Designing a nanobody against a Campylobacterota HPt domain-containing protein

A histidine at the end of a helix is the landmark of this site, with acidic and aliphatic residues close on either side and a second helical stretch nearby. The target is an HPt domain-containing protein from Campylobacterota, possibly just one domain of it, and the binder is a nanobody. All structures and outcomes here come from computation, and none has been measured at the bench.

Target sequence: MKKIIRETEAIAYEHLKAFGFPEEQITPLVDRAKKDLQANLTKLEILLHEDTISIDEINNVLHALKGLLFNLGNHALAEKLNEIRSHLESDVALKEISQILFDET

Starting nanobody: QVQLQESGGGLVQPGGSLRLSCAASGSSVSKYNMGWYRQDPGKGRELVALIKPDGDTIYAGSVKGRFTISRDNAKNTVYLEMSSLKPEDTAVYYCNAHPGFRALGGPSFWGQGTQVTVSS

In silico complex, binder last:
Amino acid sequence: MKKIIRETEAIAYEHLKAFGFPEEQITPLVDRAKKDLQANLTKLEILLHEDTISIDEINNVLHALKGLLFNLGNHALAEKLNEIRSHLESDVALKEISQILFDET
Amino acid sequence: QVQLQESGGGLVQPGGSLRLSCAASGSSVSKYNMGWYRQDPGKGRELVALIKPDGDTIYAGSVKGRFTISRDNAKNTVYLEMSSLKPEDTAVYYCNAHPGFRALGGPSFWGQGTQVTVSS
């Protein structure tokens, strides 16, 4: 979890700078995006531990994460999450989500 | 084979506090994601708090800042400290040993539940 946020932070700073954002605006934007990423990751981890798994709610959170990551320039992870969404009803997808997002080796 | 037994539930007034305990037997729970869940009548059990083997914790938004989960591996026991209790916290509370995502598809284990009632 924290690893994903740190990696995206590094990408996002350069991405927003290249997009022409003034430096004094980049830090507040990245800080807000980190909070949004953390909130969505926490929500996803809760959903994955619920007694009854809601595929629809998981898909909604993955969609939000994909959008945040894409706007921050982490296109590779955004595309990976979108690929996982195509087979969400499988145990394989749930394991992939956990391995990619929650840093379990 | 893990057996879980909850205790510490009861009747309490709004604003009060309770400490729930979950005693595990049969096997060590030190490698499990241990969780407290609660169930409203007619609904499924929902996660309240989770503690991972590395000590990381997760809380449902409705209880964050009011509830604290902890574990004592030497006693094979998990606790839920509940404070600033509200009527909407009224539920049967269950302890769960979740195998974690590396062992997804393995068995999880549930206790039999303890009633918490918050009423004026």

Numbering runs sequentially along each chain, not by an antibody scheme. The histidine is target H49. At the start, nanobody N33 hydrogen-bonds to it, Y37 bonds to its backbone, and L50, H98 and F101 rest against it. Nanobody R45 and K52 form salt bridges with target D51 and E45, respectively. Each step makes changes to the incumbent, meaning the best nanobody so far.

1. F101H + W104 in place of leucine, written F101H + L104W, alters CDR3, where F101 lies against target L48, H49 and S98, and L104 against target K95. The pair outperforms the starting design in silico and becomes the incumbent. H101 hydrogen-bonds to target H49, while W104 spreads over target K95, S98 and Q99 and bonds to S98. Nanobody R102 gains contact with target H49 and a salt bridge to D51, and nanobody A103 pairs its backbone with that of target L48. Nanobody N33 and H98 lose their hold on the histidine. The loop seems better seated, but neither change can be credited alone.

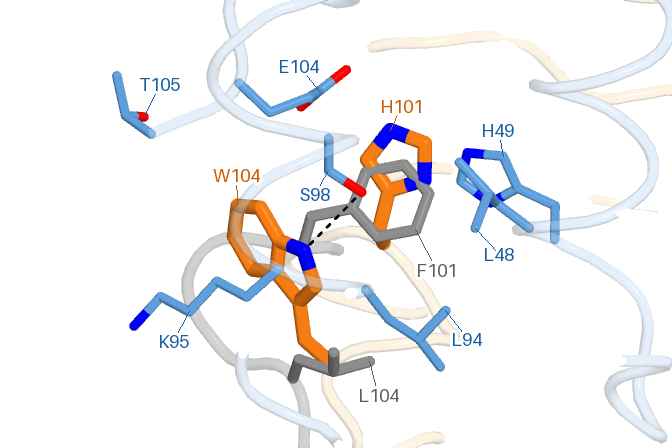
F101H + L104W near target L48, H49, K95 and S98, with old side chains gray, new ones orange and target residues blue. Throughout, dashed lines are the polar contacts of just the one model drawn; the text goes by what most predictions agree on, which may be fewer bonds.

2. I58H + H101P replaces a CDR2 isoleucine touching target E45 and I46, along with the histidine bonded to target H49. In silico, the variant underperforms badly, and no reliable binding pose emerges. Proline cannot keep that side-chain hydrogen bond and restricts the backbone, though the more polar residue at 58 may share the blame.

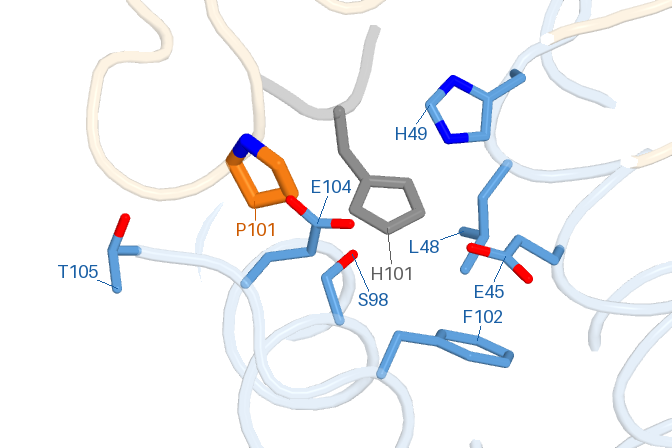
H101P laid onto the earlier design's pose, near target L48, H49 and S98.

3. N33H + A103G + W104E spans CDR1 and CDR3. N33 only grazes target H49, A103 bonds to the target L48 backbone and nestles among L48, I53 and L94, and W104 covers target K95, S98 and Q99. The result is roughly a tie in silico, so the incumbent stays. G103 makes little contact and E104 keeps only its packing against target S98. However, new hydrogen bonds join H33 to target H49, H101 to target E45, and R102 to the target backbone at L48 and E50. These may offset the lost packing.

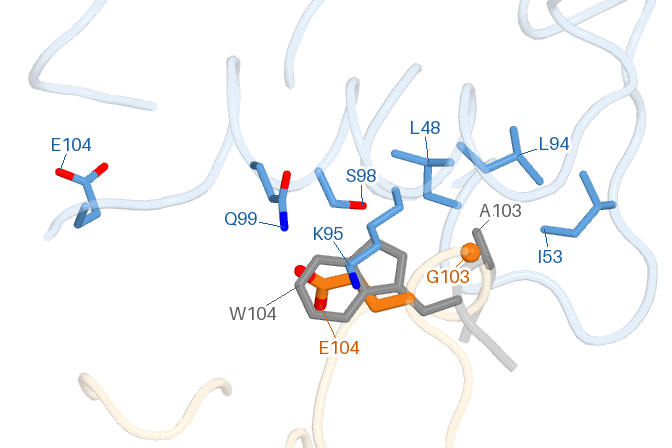
A103G + W104E beside target L48, I53, L94, K95 and S98.

4. L50W + I58L + G100D alters a leucine resting on target H49, the isoleucine over target E45 and I46, and a glycine that just brushes target H49. This combination underperforms by a wide margin in silico. The complex cannot be modelled with confidence. Tryptophan could crowd the histidine, or aspartate could be unwelcome near an acidic surface.

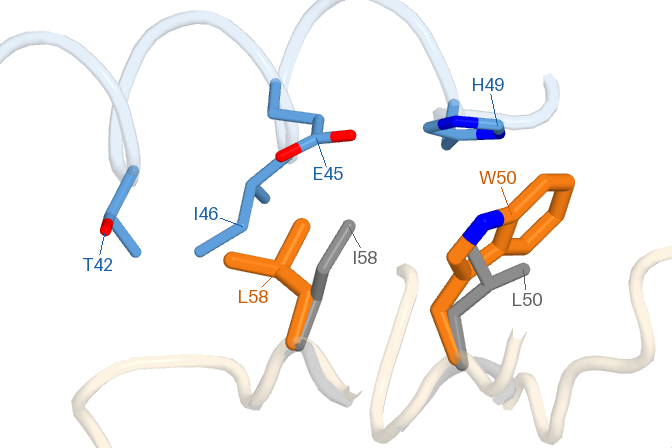
L50W + I58L overlaid on the earlier pose, with target T42, E45, I46 and H49.

5. I58L by itself changes the residue touching target E45 and I46. It outperforms the incumbent in silico and is carried forward. L58 rests against target E45 alone, so the contacts do not explain the gain; moving the side-chain branch away from the backbone may simply fit better. This also suggests that the trouble in step 4 involves the other changes.

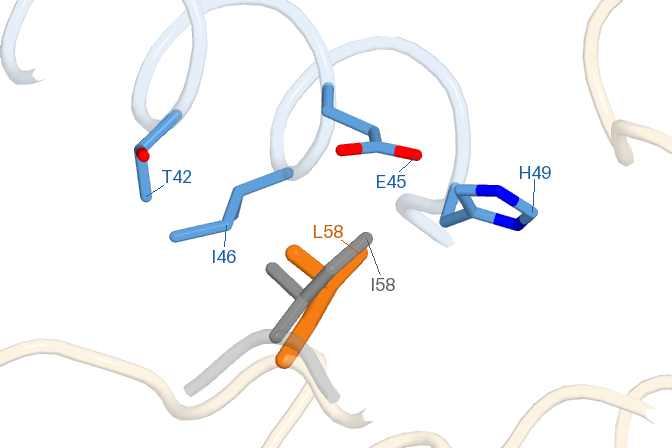
I58L next to target T42, E45, I46 and H49.

6. A103G removes the methyl group lying among target L48, I53 and L94, at a residue whose backbone bonds to target L48. The variant strongly underperforms in silico and has no dependable pose. Lost packing and a looser loop are plausible causes. The same change is tolerated in step 3, so its cost apparently depends on the surrounding sequence.

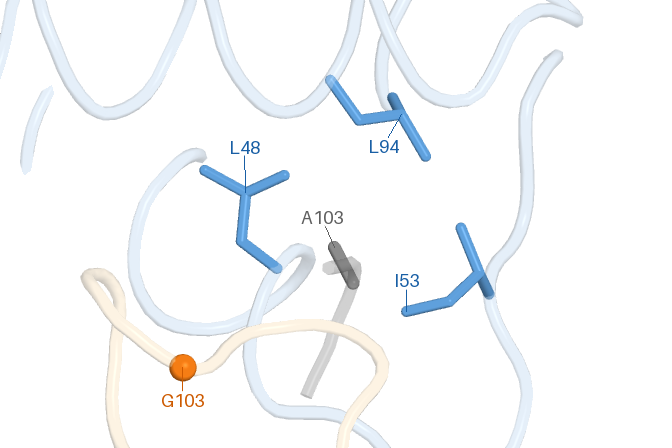
A103G placed on the earlier pose, among target L48, I53 and L94.

7. L50G + Y59R + G100R replaces the leucine against target H49 and two marginal residues, Y59 near target I46 and G100 near target H49. In silico it underperforms severely, leaving the binding mode uncertain. Glycine at 50 would remove support from the histidine, but the effect of the two arginines cannot be separated from that.

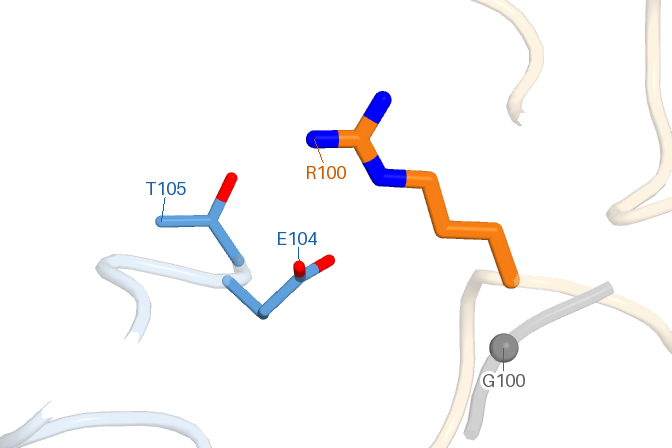
G100R superimposed on the earlier pose, near target E104 and T105.

8. L58F + Y59T changes neighbours in CDR2, where L58 leans on target E45 and Y59 skims target I46. Together they underperform heavily in silico. With no trustworthy pose, the reason is a guess: a rigid ring may not fit at 58, or the tyrosine may help shape this part of the nanobody.

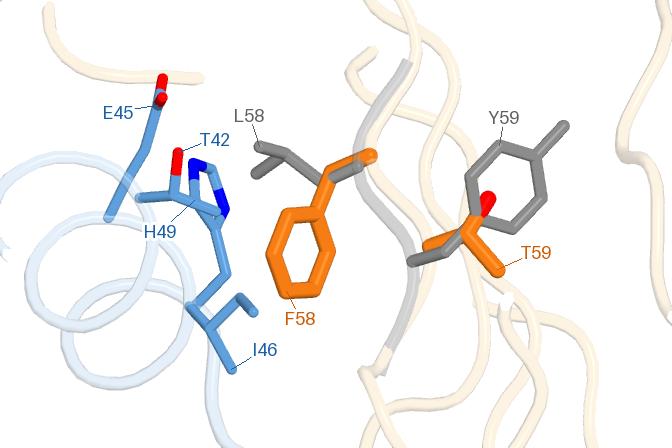
L58F + Y59T on the earlier pose, with target T42, E45, I46 and H49.

9. L50V shortens the side chain that meets target H49. It underperforms the incumbent by a large margin in silico, and no convincing complex forms. Valine is still hydrophobic, so this single change suggests that leucine's reach and shape matter here.

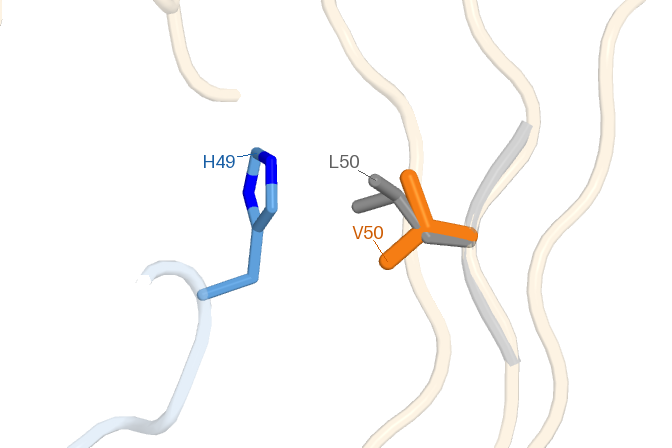
L50V laid onto the earlier pose, beside target H49.

10. L58M + A103V swaps the leucine on target E45 and the alanine tucked against target L48, I53 and L94. This variant greatly underperforms in silico and cannot be placed reliably. Valine may be too bulky to let the two backbones pair, although methionine's contribution is unresolved.

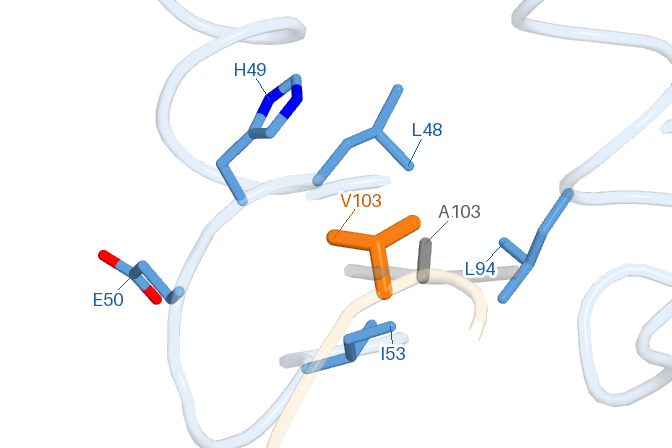
A103V with target L48, H49, E50, I53 and L94.

11. L58I + G100S restores the original residue over target E45 and adds a side chain to the glycine grazing target H49. In silico, the pair underperforms sharply. I58 regains target I46, S100 makes no lasting contact, and W104 picks up target L94. Meanwhile R102 no longer packs against target H49, and A103 loses both its backbone bond and its packing with target L48. A likely reading is that serine distorts CDR3 while the reversion gives up the gain from step 5.

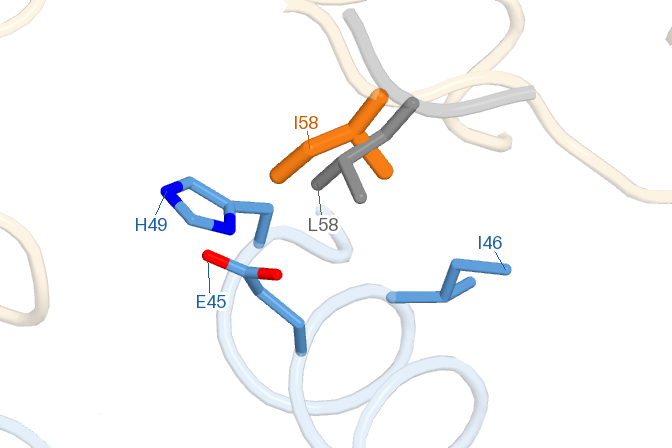
L58I alongside target E45, I46 and H49.

12. R102P replaces an arginine that lies against target H49, hydrogen-bonds to the target backbone at E50 and D51, and forms a salt bridge with D51. The change underperforms drastically in silico, with no credible pose. Proline has neither the charge nor a backbone NH and may also bend the loop, so several losses probably coincide.

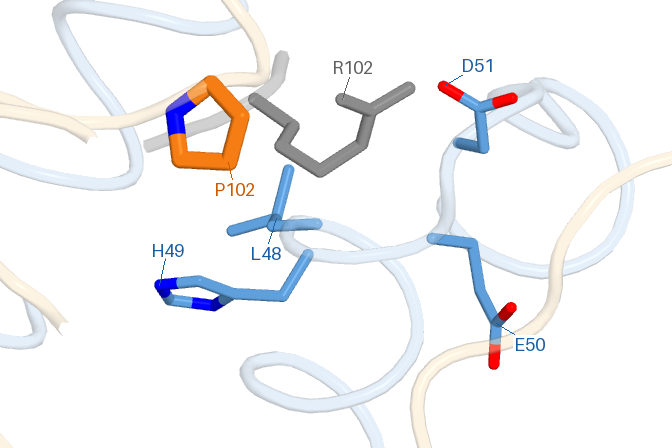
R102P near target L48, H49, E50 and D51.

13. L50T puts a small polar residue in place of the leucine touching target H49. It underperforms badly in silico, and its placement is uncertain. Threonine is short and beta-branched like valine, which fits the idea that this position needs leucine's shape.

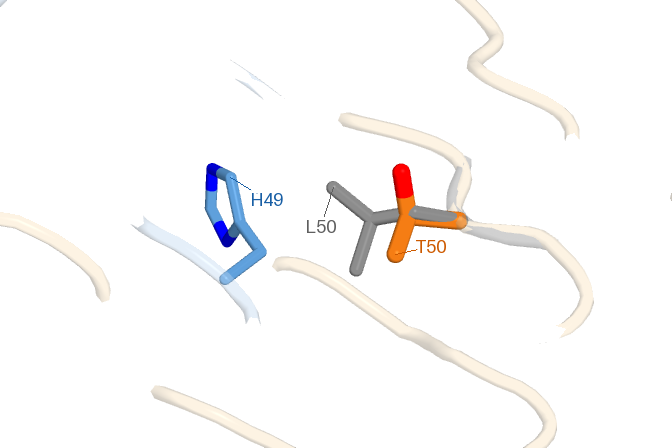
L50T overlaid on the earlier pose, next to target H49.

14. L50T + H101R changes two residues that contact target H49. H101 hydrogen-bonds to it and also touches target L48, S98 and E104. The combination underperforms by a long way in silico and yields no reliable complex. Since L50T alone does the same, little can be inferred about arginine except that it offers no rescue.

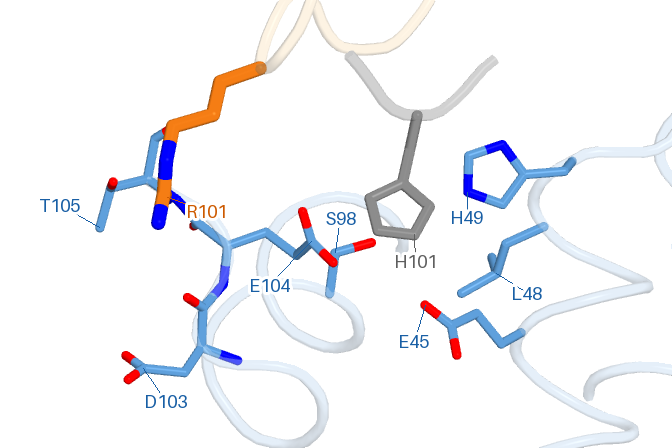
H101R placed on the earlier pose, among target L48, H49, S98 and E104.

15. N33D + L58M + G100Y alters two residues at the fringe of target H49, plus the leucine on target E45. In silico this underperforms severely, without a pose worth interpreting. Every variant that replaces G100 has fared poorly, hinting that the loop needs glycine's flexibility, but each carries other changes too.

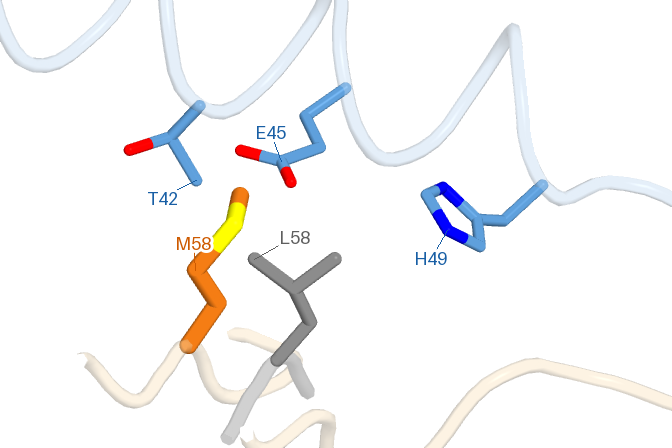
L58M beside target T42, E45 and H49.

16. W104Y puts a smaller aromatic ring where the incumbent's tryptophan rests on target K95. The two designs perform about equally in silico, and tryptophan stays. Y104 touches target K95 and S98, suggesting that either ring can cover this part of the helix.

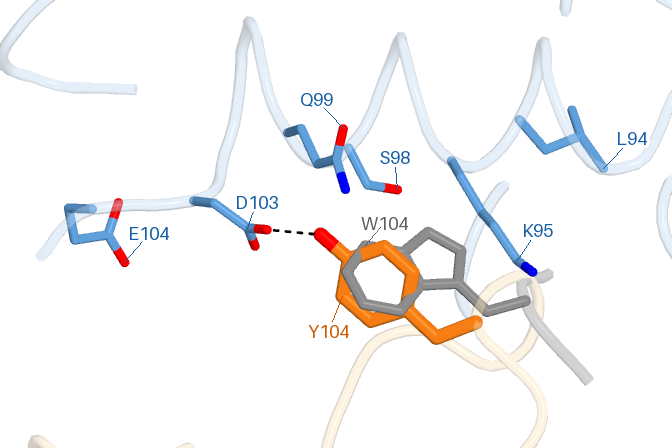
W104Y against target L94, K95, S98 and Q99.

17. P99T replaces a CDR3 proline that has no persistent contact with the target. It outperforms the incumbent in silico and takes its place. T99 makes no steady contact either, but its neighbours adjust. Nanobody H98 now hydrogen-bonds to target H49 in place of H101, which gains contact with target F102, and nanobody R102 pairs its backbone with target L48. Removing proline's constraint probably lets the loop settle more favorably.

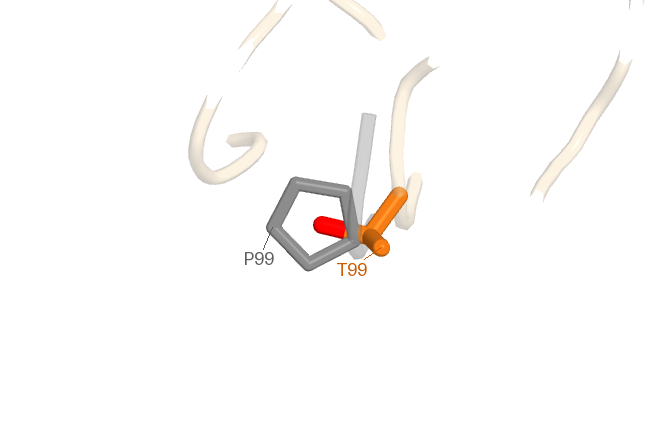
P99T, with no target residue close enough to be drawn.

18. Y59F + R102K + W104L spans CDR2 and CDR3. Y59 skims target I46; R102 engages target L48, H49, E50 and D51; and W104 now covers target K95, S98, E104 and T105, with a hydrogen bond to S98. The trio outperforms the incumbent in silico and is kept. F59 remains peripheral. K102 retains the backbone bond to target L48, the packing on H49 and the D51 salt bridge, but drops the bond to E50. L104 sits on target L94 and K95, and nanobody K52 ends up near the like-charged target K2. Leucine may suit the aliphatic patch, but the contacts do not clearly explain the gain, and no change is isolated.

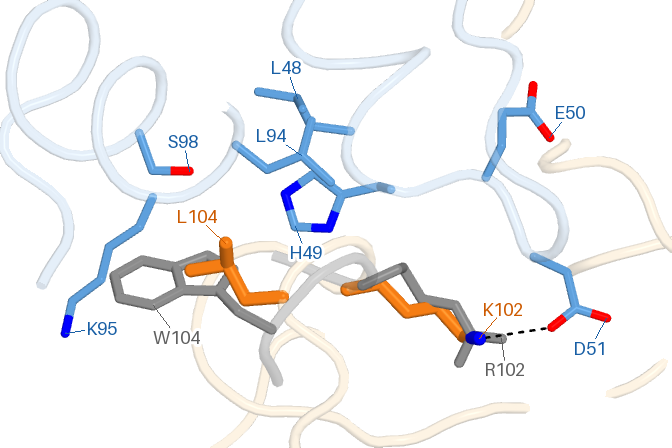
R102K + W104L with target L48, H49, D51, L94 and K95.

The best design overall is the one from step 18, which far outperforms the starting nanobody in silico and has a confidently predicted interface. It carries I58L + Y59F + P99T + F101H + R102K, with position 104 back at its original leucine.

Final nanobody: QVQLQESGGGLVQPGGSLRLSCAASGSSVSKYNMGWYRQDPGKGRELVALIKPDGDTLFAGSVKGRFTISRDNAKNTVYLEMSSLKPEDTAVYYCNAHTGHKALGGPSFWGQGTQVTVSS

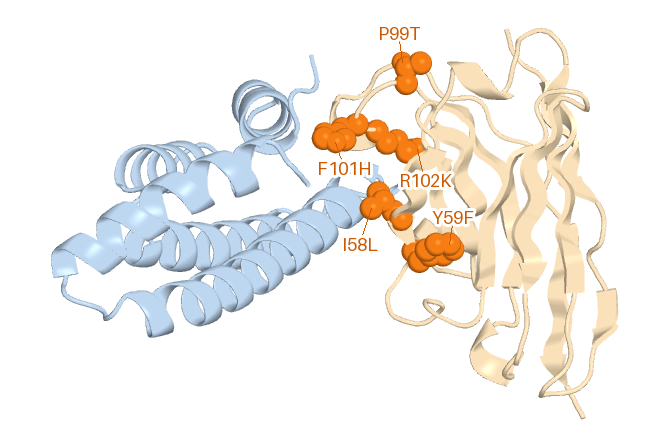
The whole final complex, with the target pale blue, the nanobody pale orange and side chains that differ from the start shown as orange spheres.

The predictions favor a binder that surrounds target H49 with both packing and hydrogen bonds. Nanobody L50, H98, H101 and K102 enclose it, with H98 bonding to it and Y37 to its backbone. The target's acids are met by positive side chains: R45 and a lysine or arginine at 102 for D51, and K52 for E45. Framework L47 and W110 add packing on target I46 and D51, though no step varies them, or Y37, R45, K52 or H98.

In CDR3, the models favor backbone pairing of positions 102 and 103 with target L48, a small alanine at 103, and threonine over proline at 99. Position 104 is more forgiving, with leucine, tryptophan and tyrosine all appearing in competitive designs. In CDR2, leucine is the preferred residue among those tried at both 50 and 58.

For predicted binding, the clearest things to avoid are short, beta-branched residues at 50, proline at 102, and glycine at 103 on its own. Replacing G100, putting proline at 101 or enlarging A103 also looks risky, though that evidence comes only from combined changes.